User: The target is a DUF4398 domain-containing protein from an unclassified Pseudomonas.

Target sequence: MINSSRTLLLTLAIGGSLALAGCAGNPPTEQLASANAVIKSAEAAGGPEYAPADMKAAQDKMTQAQLLMQGQEYEQARRLIEQAEADARVAERRALAGKAQRGLHDAQQGVQQIREEGSRTPIIVQ

Starting binder: DIRRRKRRYIRIALSIIIEMRKAMRKEEEEEERGGGGRREREVRREEIEILAPALKILLILLLE

Folding the sequences together gives this model.
Amino acid sequence: MINSSRTLLLTLAIGGSLALAGCAGNPPTEQLASANAVIKSAEAAGGPEYAPADMKAAQDKMTQAQLLMQGQEYEQARRLIEQAEADARVAERRALAGKAQRGLHDAQQGVQQIREEGSRTPIIVQ
Amino acid sequence: DIRRRKRRYIRIALSIIIEMRKAMRKEEEEEERGGGGRREREVRREEIEILAPALKILLILLLE
């Protein structure tokens, strides 16, 4: 009996302190991790090669967001992180499309070459 | 040799078509939850411009 009320009060006090620590807004740690993951995925897909402007925009926004986080402006940082993630998703999509376009171009030339080879070896007809 | 190259290009065209359709379907689901921006619409147009020629190549190789 003796420690249940004190344990509950201590738990509420600790919980209350954590809530008060977040009164300036919570640091956007989840959004930061998500944006970094998408940026890494875009880099792996070839974003720097196929979408350098979108990759630069995403990275610049992440840098600006980190500065805002140091100044405890978490809401503005969160918005930049979300924008950086969107830019990275566009970069990843463009990288995938760019690789597909290169493969398409190579296939188009290969098909044309096959058709030209067929024309140079005429079918012998009686 | 020509048959092997022809099969290779068929596989390439099919791979492009499959991957682009998967990407476009995923993007449509994401855009239904939130409106797409101008850059997202530009990328979708780029994807469509890839899909049509890839289908044309596939048809040419299969109809030969």

Expert: Every structure and change in binding described here is a prediction, and none is a measurement.

User: The first round changes the binder's proline 53 to lysine. The proline sits in the second helix, against the target's Leu104. What happens?

Expert: Predicted affinity rises, and this becomes the baseline. Lys53 only grazes the target's Gln101, Leu104 and Gln108, while the binder's Ile50 trades Gln101 for Leu104. Proline disrupts helical hydrogen bonding, so the gain probably comes from a more regular helix.

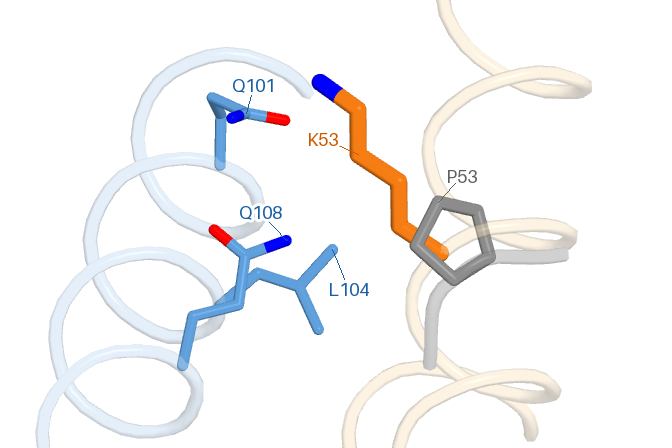
Proline 53 to lysine beside the target's Gln101, Leu104 and Gln108, with the old side chain gray, the new one orange and target residues blue. Dashes in these pictures mark polar contacts in a single prediction; the discussion ignores those that don't recur across predictions.

User: In the binder's first helix, Glu27 lies along the target's Arg93 and forms a salt bridge with it. What about glutamate 27 to aspartate?

Expert: That is predicted to weaken binding sharply, so the baseline stays. The binder can no longer be placed reliably. Aspartate keeps the charge, but its shorter reach and poorer fit to helices may both count against it.

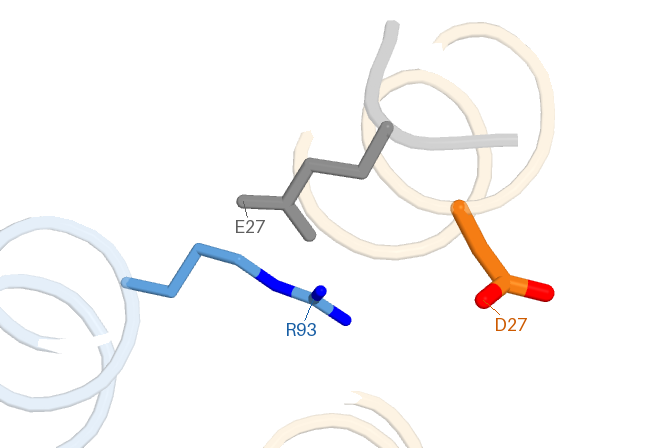
Glutamate 27 to aspartate, overlaid on the earlier pose, with the target's Arg93.

User: And arginine 39 to phenylalanine, in the second helix? The arginine forms salt bridges with the target's Asp54 and Asp87, near its Lys61.

Expert: Predicted affinity falls, and Arg39 is kept. The ring rests against the target's Val90 but cannot pair with the aspartates. At this acidic spot, charge seems worth more than nonpolar contact.

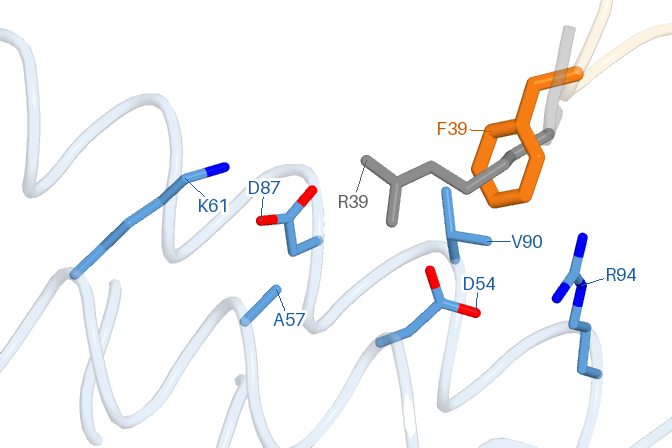
Arginine 39 to phenylalanine, with target residues including Asp54, Lys61, Asp87 and Val90.

User: Further along that helix, Glu46 just brushes the target's Arg94. What does glutamate 46 to glutamine do?

Expert: Predicted affinity holds about level, and the baseline stands. Gln46 meets the target's Ala97, while the binder's Glu42 loses its salt bridge to the target's Arg94. The small gains and losses may cancel.

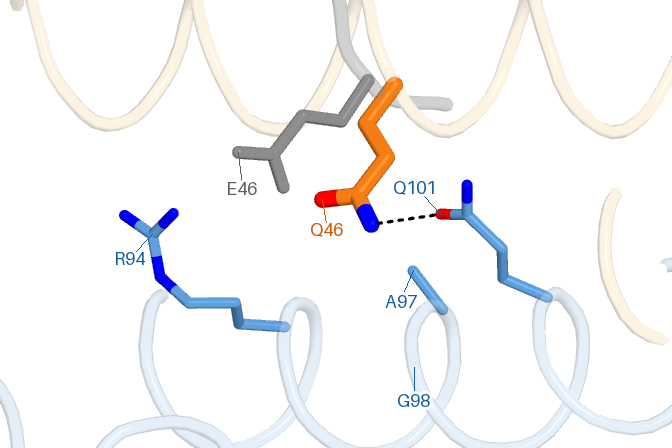
Glutamate 46 to glutamine, with the target's Arg94, Ala97, Gly98 and Gln101.

User: Next is leucine 61 to glutamine, late in the second helix, where the leucine touches the target's Val111.

Expert: Predicted affinity falls steeply, and the edit is dropped. No dependable binding arrangement emerges. A polar amide is probably a poor partner for valine, which offers it no side-chain hydrogen bond.

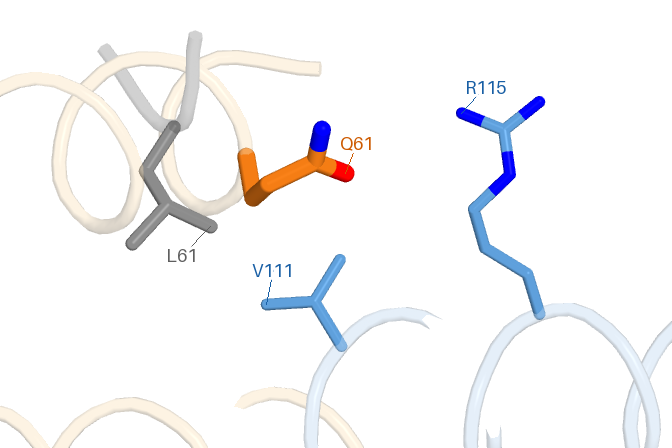
Leucine 61 to glutamine, with the target's Val111 and Arg115.

User: What about glutamate 42 to leucine? This second-helix glutamate has the salt bridge to the target's Arg94.

Expert: There is little predicted change, so Glu42 remains. Leu42 finds no lasting partner on the target, which suggests that this salt bridge is dispensable.

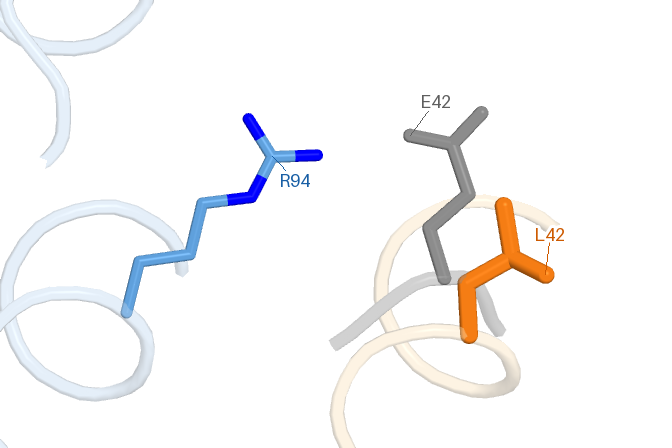
Glutamate 42 to leucine, with the target's Arg94.

User: Early in the first helix, Arg5 leans on the target's Ile114 and pairs with its Glu117. How does arginine 5 to tyrosine fare?

Expert: It is predicted to weaken binding and is not kept. Tyr5 only skims Ile114, and the salt bridge is gone. Arginine likely suits this spot because its long stem covers the isoleucine while its charged tip reaches the glutamate.

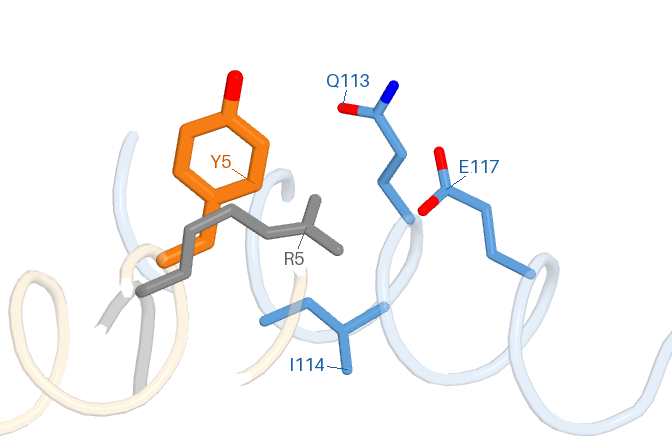
Arginine 5 to tyrosine, with the target's Gln113, Ile114 and Glu117.

User: Back at the binder leucine that touches the target's Val111, what about leucine 61 to methionine?

Expert: Predicted affinity is essentially unchanged, and the baseline keeps leucine. Met61 still covers Val111, which the binder's Tyr9 now reaches too. Set beside the glutamine result, this suggests that nonpolar character matters more here than exact shape.

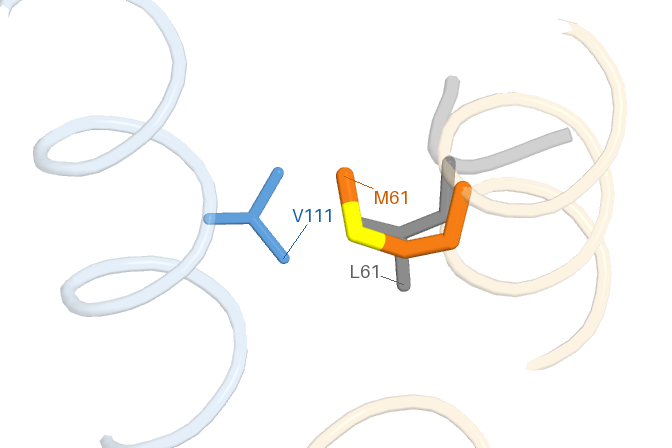
Leucine 61 to methionine, with the target's Val111.

User: Ala13, in the binder's first helix, makes no consistent contact with the target. What comes of alanine 13 to leucine?

Expert: The edit is predicted to strengthen binding and joins the baseline. Leu13 reaches the target's Ala107, and the binder's Ile57 picks up the target's Leu104 as Ile50 moves back to Gln101. The larger side chain probably fills space left open over the small target alanine.

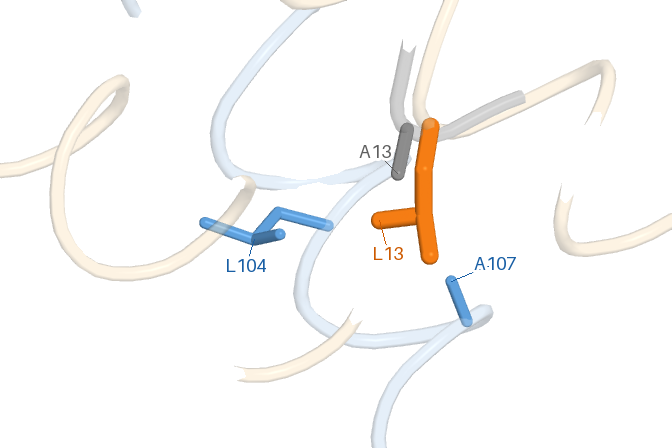
Alanine 13 to leucine, with the target's Leu104 and Ala107.

User: This round combines arginine 5 to glutamine, glutamate 30 to aspartate, glutamate 40 to glutamine and glutamate 47 to alanine. On the target, Arg5 engages Ile114 and Glu117, Glu30 grazes Arg89, Glu40 grazes Val90 and Arg93, and Glu47 pairs with Arg93. What is the result?

Expert: A large fall in predicted affinity, so none is adopted. Asp30 gains a salt bridge to the target's Arg89, but Gln5 merely brushes Ile114, and Gln40 and Ala47 lose touch with the target. Losing the charge pairs with Glu117 and Arg93 is a plausible cause, though no single edit can be blamed.

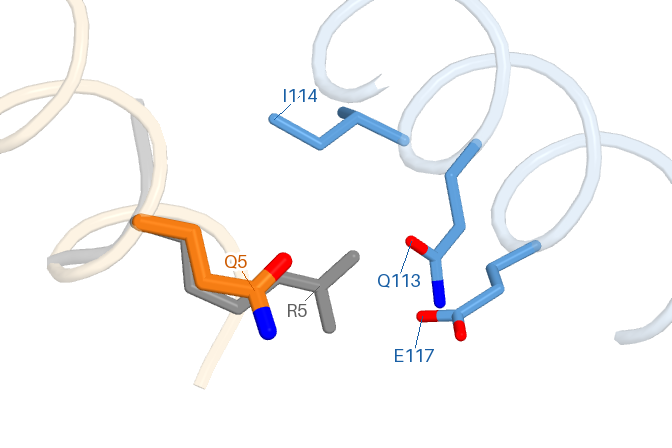
Arginine 5 to glutamine, with the target's Gln113, Ile114 and Glu117.

User: What about isoleucine 57 to alanine? In the second helix, the isoleucine nestles against the target's Leu104, Gln108 and Val111.

Expert: Binding is predicted to weaken greatly, and Ile57 stays. The variant has no trustworthy position on the target. Alanine's methyl group is probably too small to span this largely nonpolar patch.

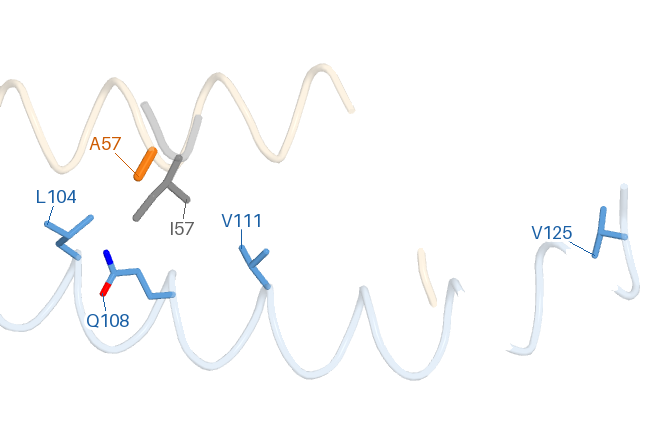
Isoleucine 57 to alanine, with target residues including Leu104, Gln108 and Val111.

User: And alanine 23 to glycine, where the first helix lightly touches the target's Leu96?

Expert: Predicted affinity hardly moves, leaving the baseline as it is. Gly23 gives up that faint contact, which apparently contributes little.

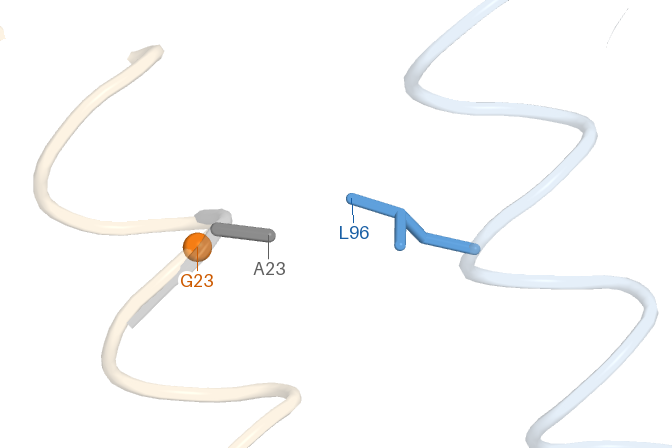
Alanine 23 to glycine, with the target's Leu96.

User: Now come glutamate 46 to tryptophan, alanine 54 to threonine and isoleucine 60 to glutamate in the second helix, plus glutamate 64 to leucine in the tail. Glu46 currently grazes the target's Ala97, and Ala54 its Leu104. Ile60 and Glu64 both lie against its Arg115, Glu64 with a salt bridge. How do they do together?

Expert: Predicted affinity rises, and all of them enter the baseline. Trp46 spreads over the target's Arg94, Ala97 and Gly98. Thr54 still just brushes Leu104, Glu60 has no regular partner, and Leu64 touches Arg115 without the charge pairing. A broad ring suits a flat alanine and glycine surface, so tryptophan may be the main contributor, but it is not tested alone.

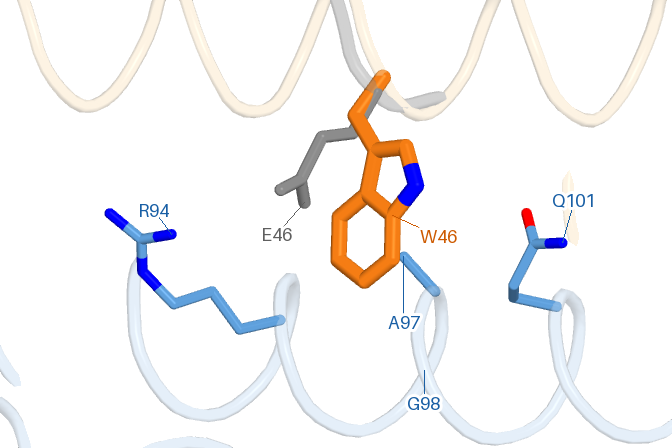
Glutamate 46 to tryptophan, with the target's Arg94, Ala97, Gly98 and Gln101.

User: What does arginine 38 to glutamate do? This second-helix arginine has no persistent contact with the target.

Expert: It makes no appreciable difference to predicted affinity and is not carried forward. Glu38 also stays clear of the target, probably why reversing the charge is tolerated.

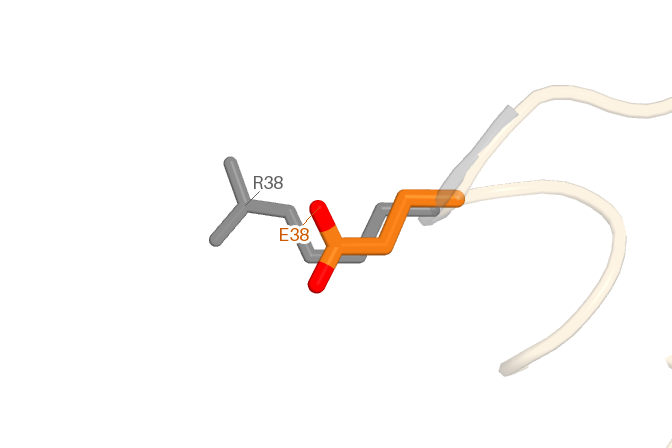
Arginine 38 to glutamate, with no target residue near enough to draw.

User: Take arginine 5 to glutamine, tyrosine 9 to phenylalanine, glutamate 27 to aspartate and leucine 61 to glutamine together. On the target, Arg5 meets Ile114 and Glu117, first-helix Tyr9 covers Ala107, Gly110 and Ile114, Glu27 lies along Arg93, and Leu61 touches Val111. What happens?

Expert: The set is predicted to weaken binding severely and is discarded. The binder's placement becomes uncertain. The edits at 27 and 61 each caused a steep predicted loss alone and could account for this, so it says little about phenylalanine at 9.

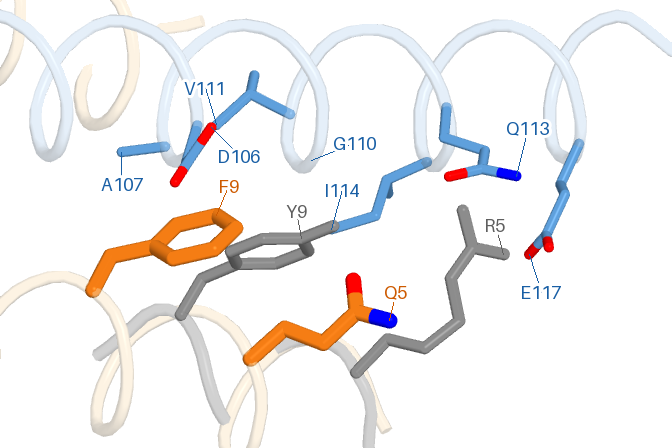
Tyrosine 9 to phenylalanine and arginine 5 to glutamine, with target residues including Ala107, Gly110, Ile114 and Glu117.

User: How about glutamate 40 to glutamine by itself? In the baseline, this second-helix residue rests on the target's Val90.

Expert: Predicted affinity falls, so glutamate is retained. Gln40 makes only glancing contact with the target's Val90 and Arg93. Since the two side chains are similar in size, the negative charge probably helps near this arginine-rich stretch, even without a salt bridge.

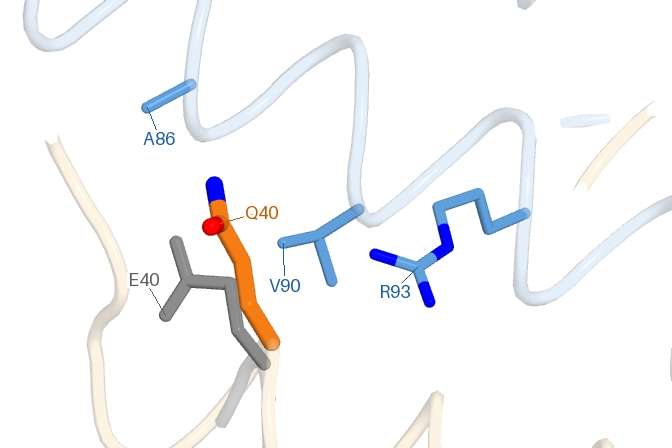
Glutamate 40 to glutamine, with the target's Ala86, Val90 and Arg93.

User: Consider lysine 26 to arginine, glutamate 27 to serine, isoleucine 50 to proline and leucine 64 to lysine. Lys26 sits near the target's similarly charged Arg89, Glu27 against its Arg93, Ile50 over its Ala97, Ala100 and Gln101, and Leu64 against its Arg115. What follows?

Expert: Predicted affinity falls a long way, and the baseline is unchanged. The binder settles in a different position. Arg26 pairs with the target's Glu92 and Ser27 hydrogen bonds to Arg93, but Pro50 and Lys64 make no sustained contact, and Trp46 leaves the target's Ala97 and Gly98. A proline in mid-helix is a likely culprit, though the edits cannot be separated.

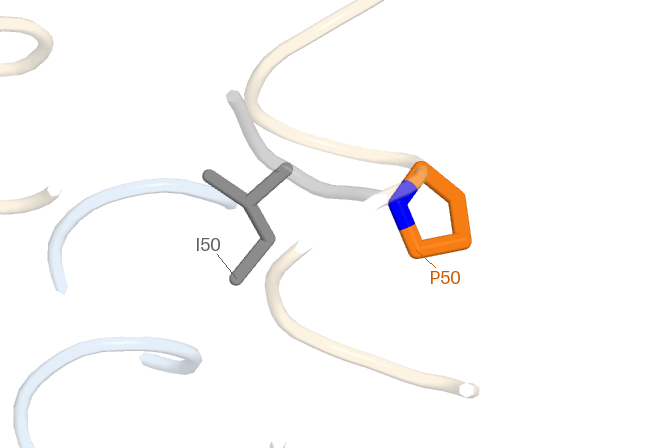
Isoleucine 50 to proline, with the old binder overlaid on the new pose and no target residue near enough to draw.

User: Which design comes out best, and what does this target want from a binder?

Expert: The best is the baseline from round thirteen, carrying Leu13, Trp46, Lys53, Thr54, Glu60 and Leu64. Its interface is modelled with confidence, and its predicted affinity is far above the starting binder's.

Final binder: DIRRRKRRYIRILLSIIIEMRKAMRKEEEEEERGGGGRREREVRRWEIEILAKTLKILLELLLL

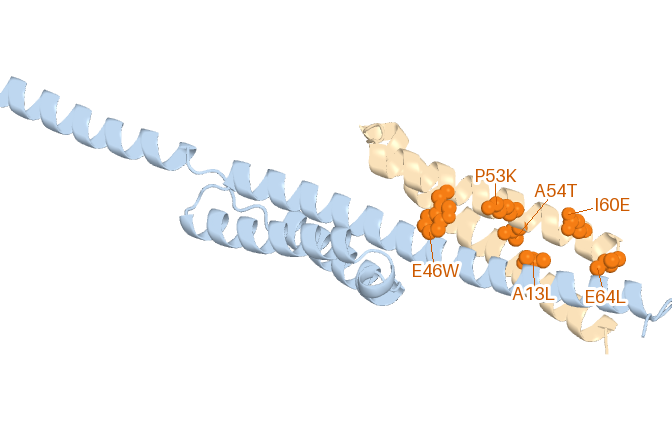
The final complex, with the target pale blue, the binder pale orange and side chains that differ from the start as orange spheres.

The predictions favor two regular helices laying nonpolar side chains along the target's stretch from Ala97 to Ile114. Binder position 57 needs bulk, as in isoleucine, and 61 a nonpolar side chain such as leucine or methionine. Leucine at 13 covers the target's Ala107. The binder's Tyr9, Ile16, Met20, Trp46 and Ile50 fill out this surface, although their individual contributions are not isolated.

Around that surface, the predictions favor matched charges: arginine at binder position 5 for the target's Glu117, arginine at 39 for its Asp54 and Asp87, and glutamates at 27 and 40 near its Arg93, with which the binder's Glu31 and Glu47 also pair. Binder positions 23, 38 and 42 tolerate the edits tried.

The predictions argue against proline within the binder's second helix, shortening the side chain at 27 or 57, a polar residue at 61, neutralizing 40, and trading the arginine at 5 or 39 for an aromatic ring.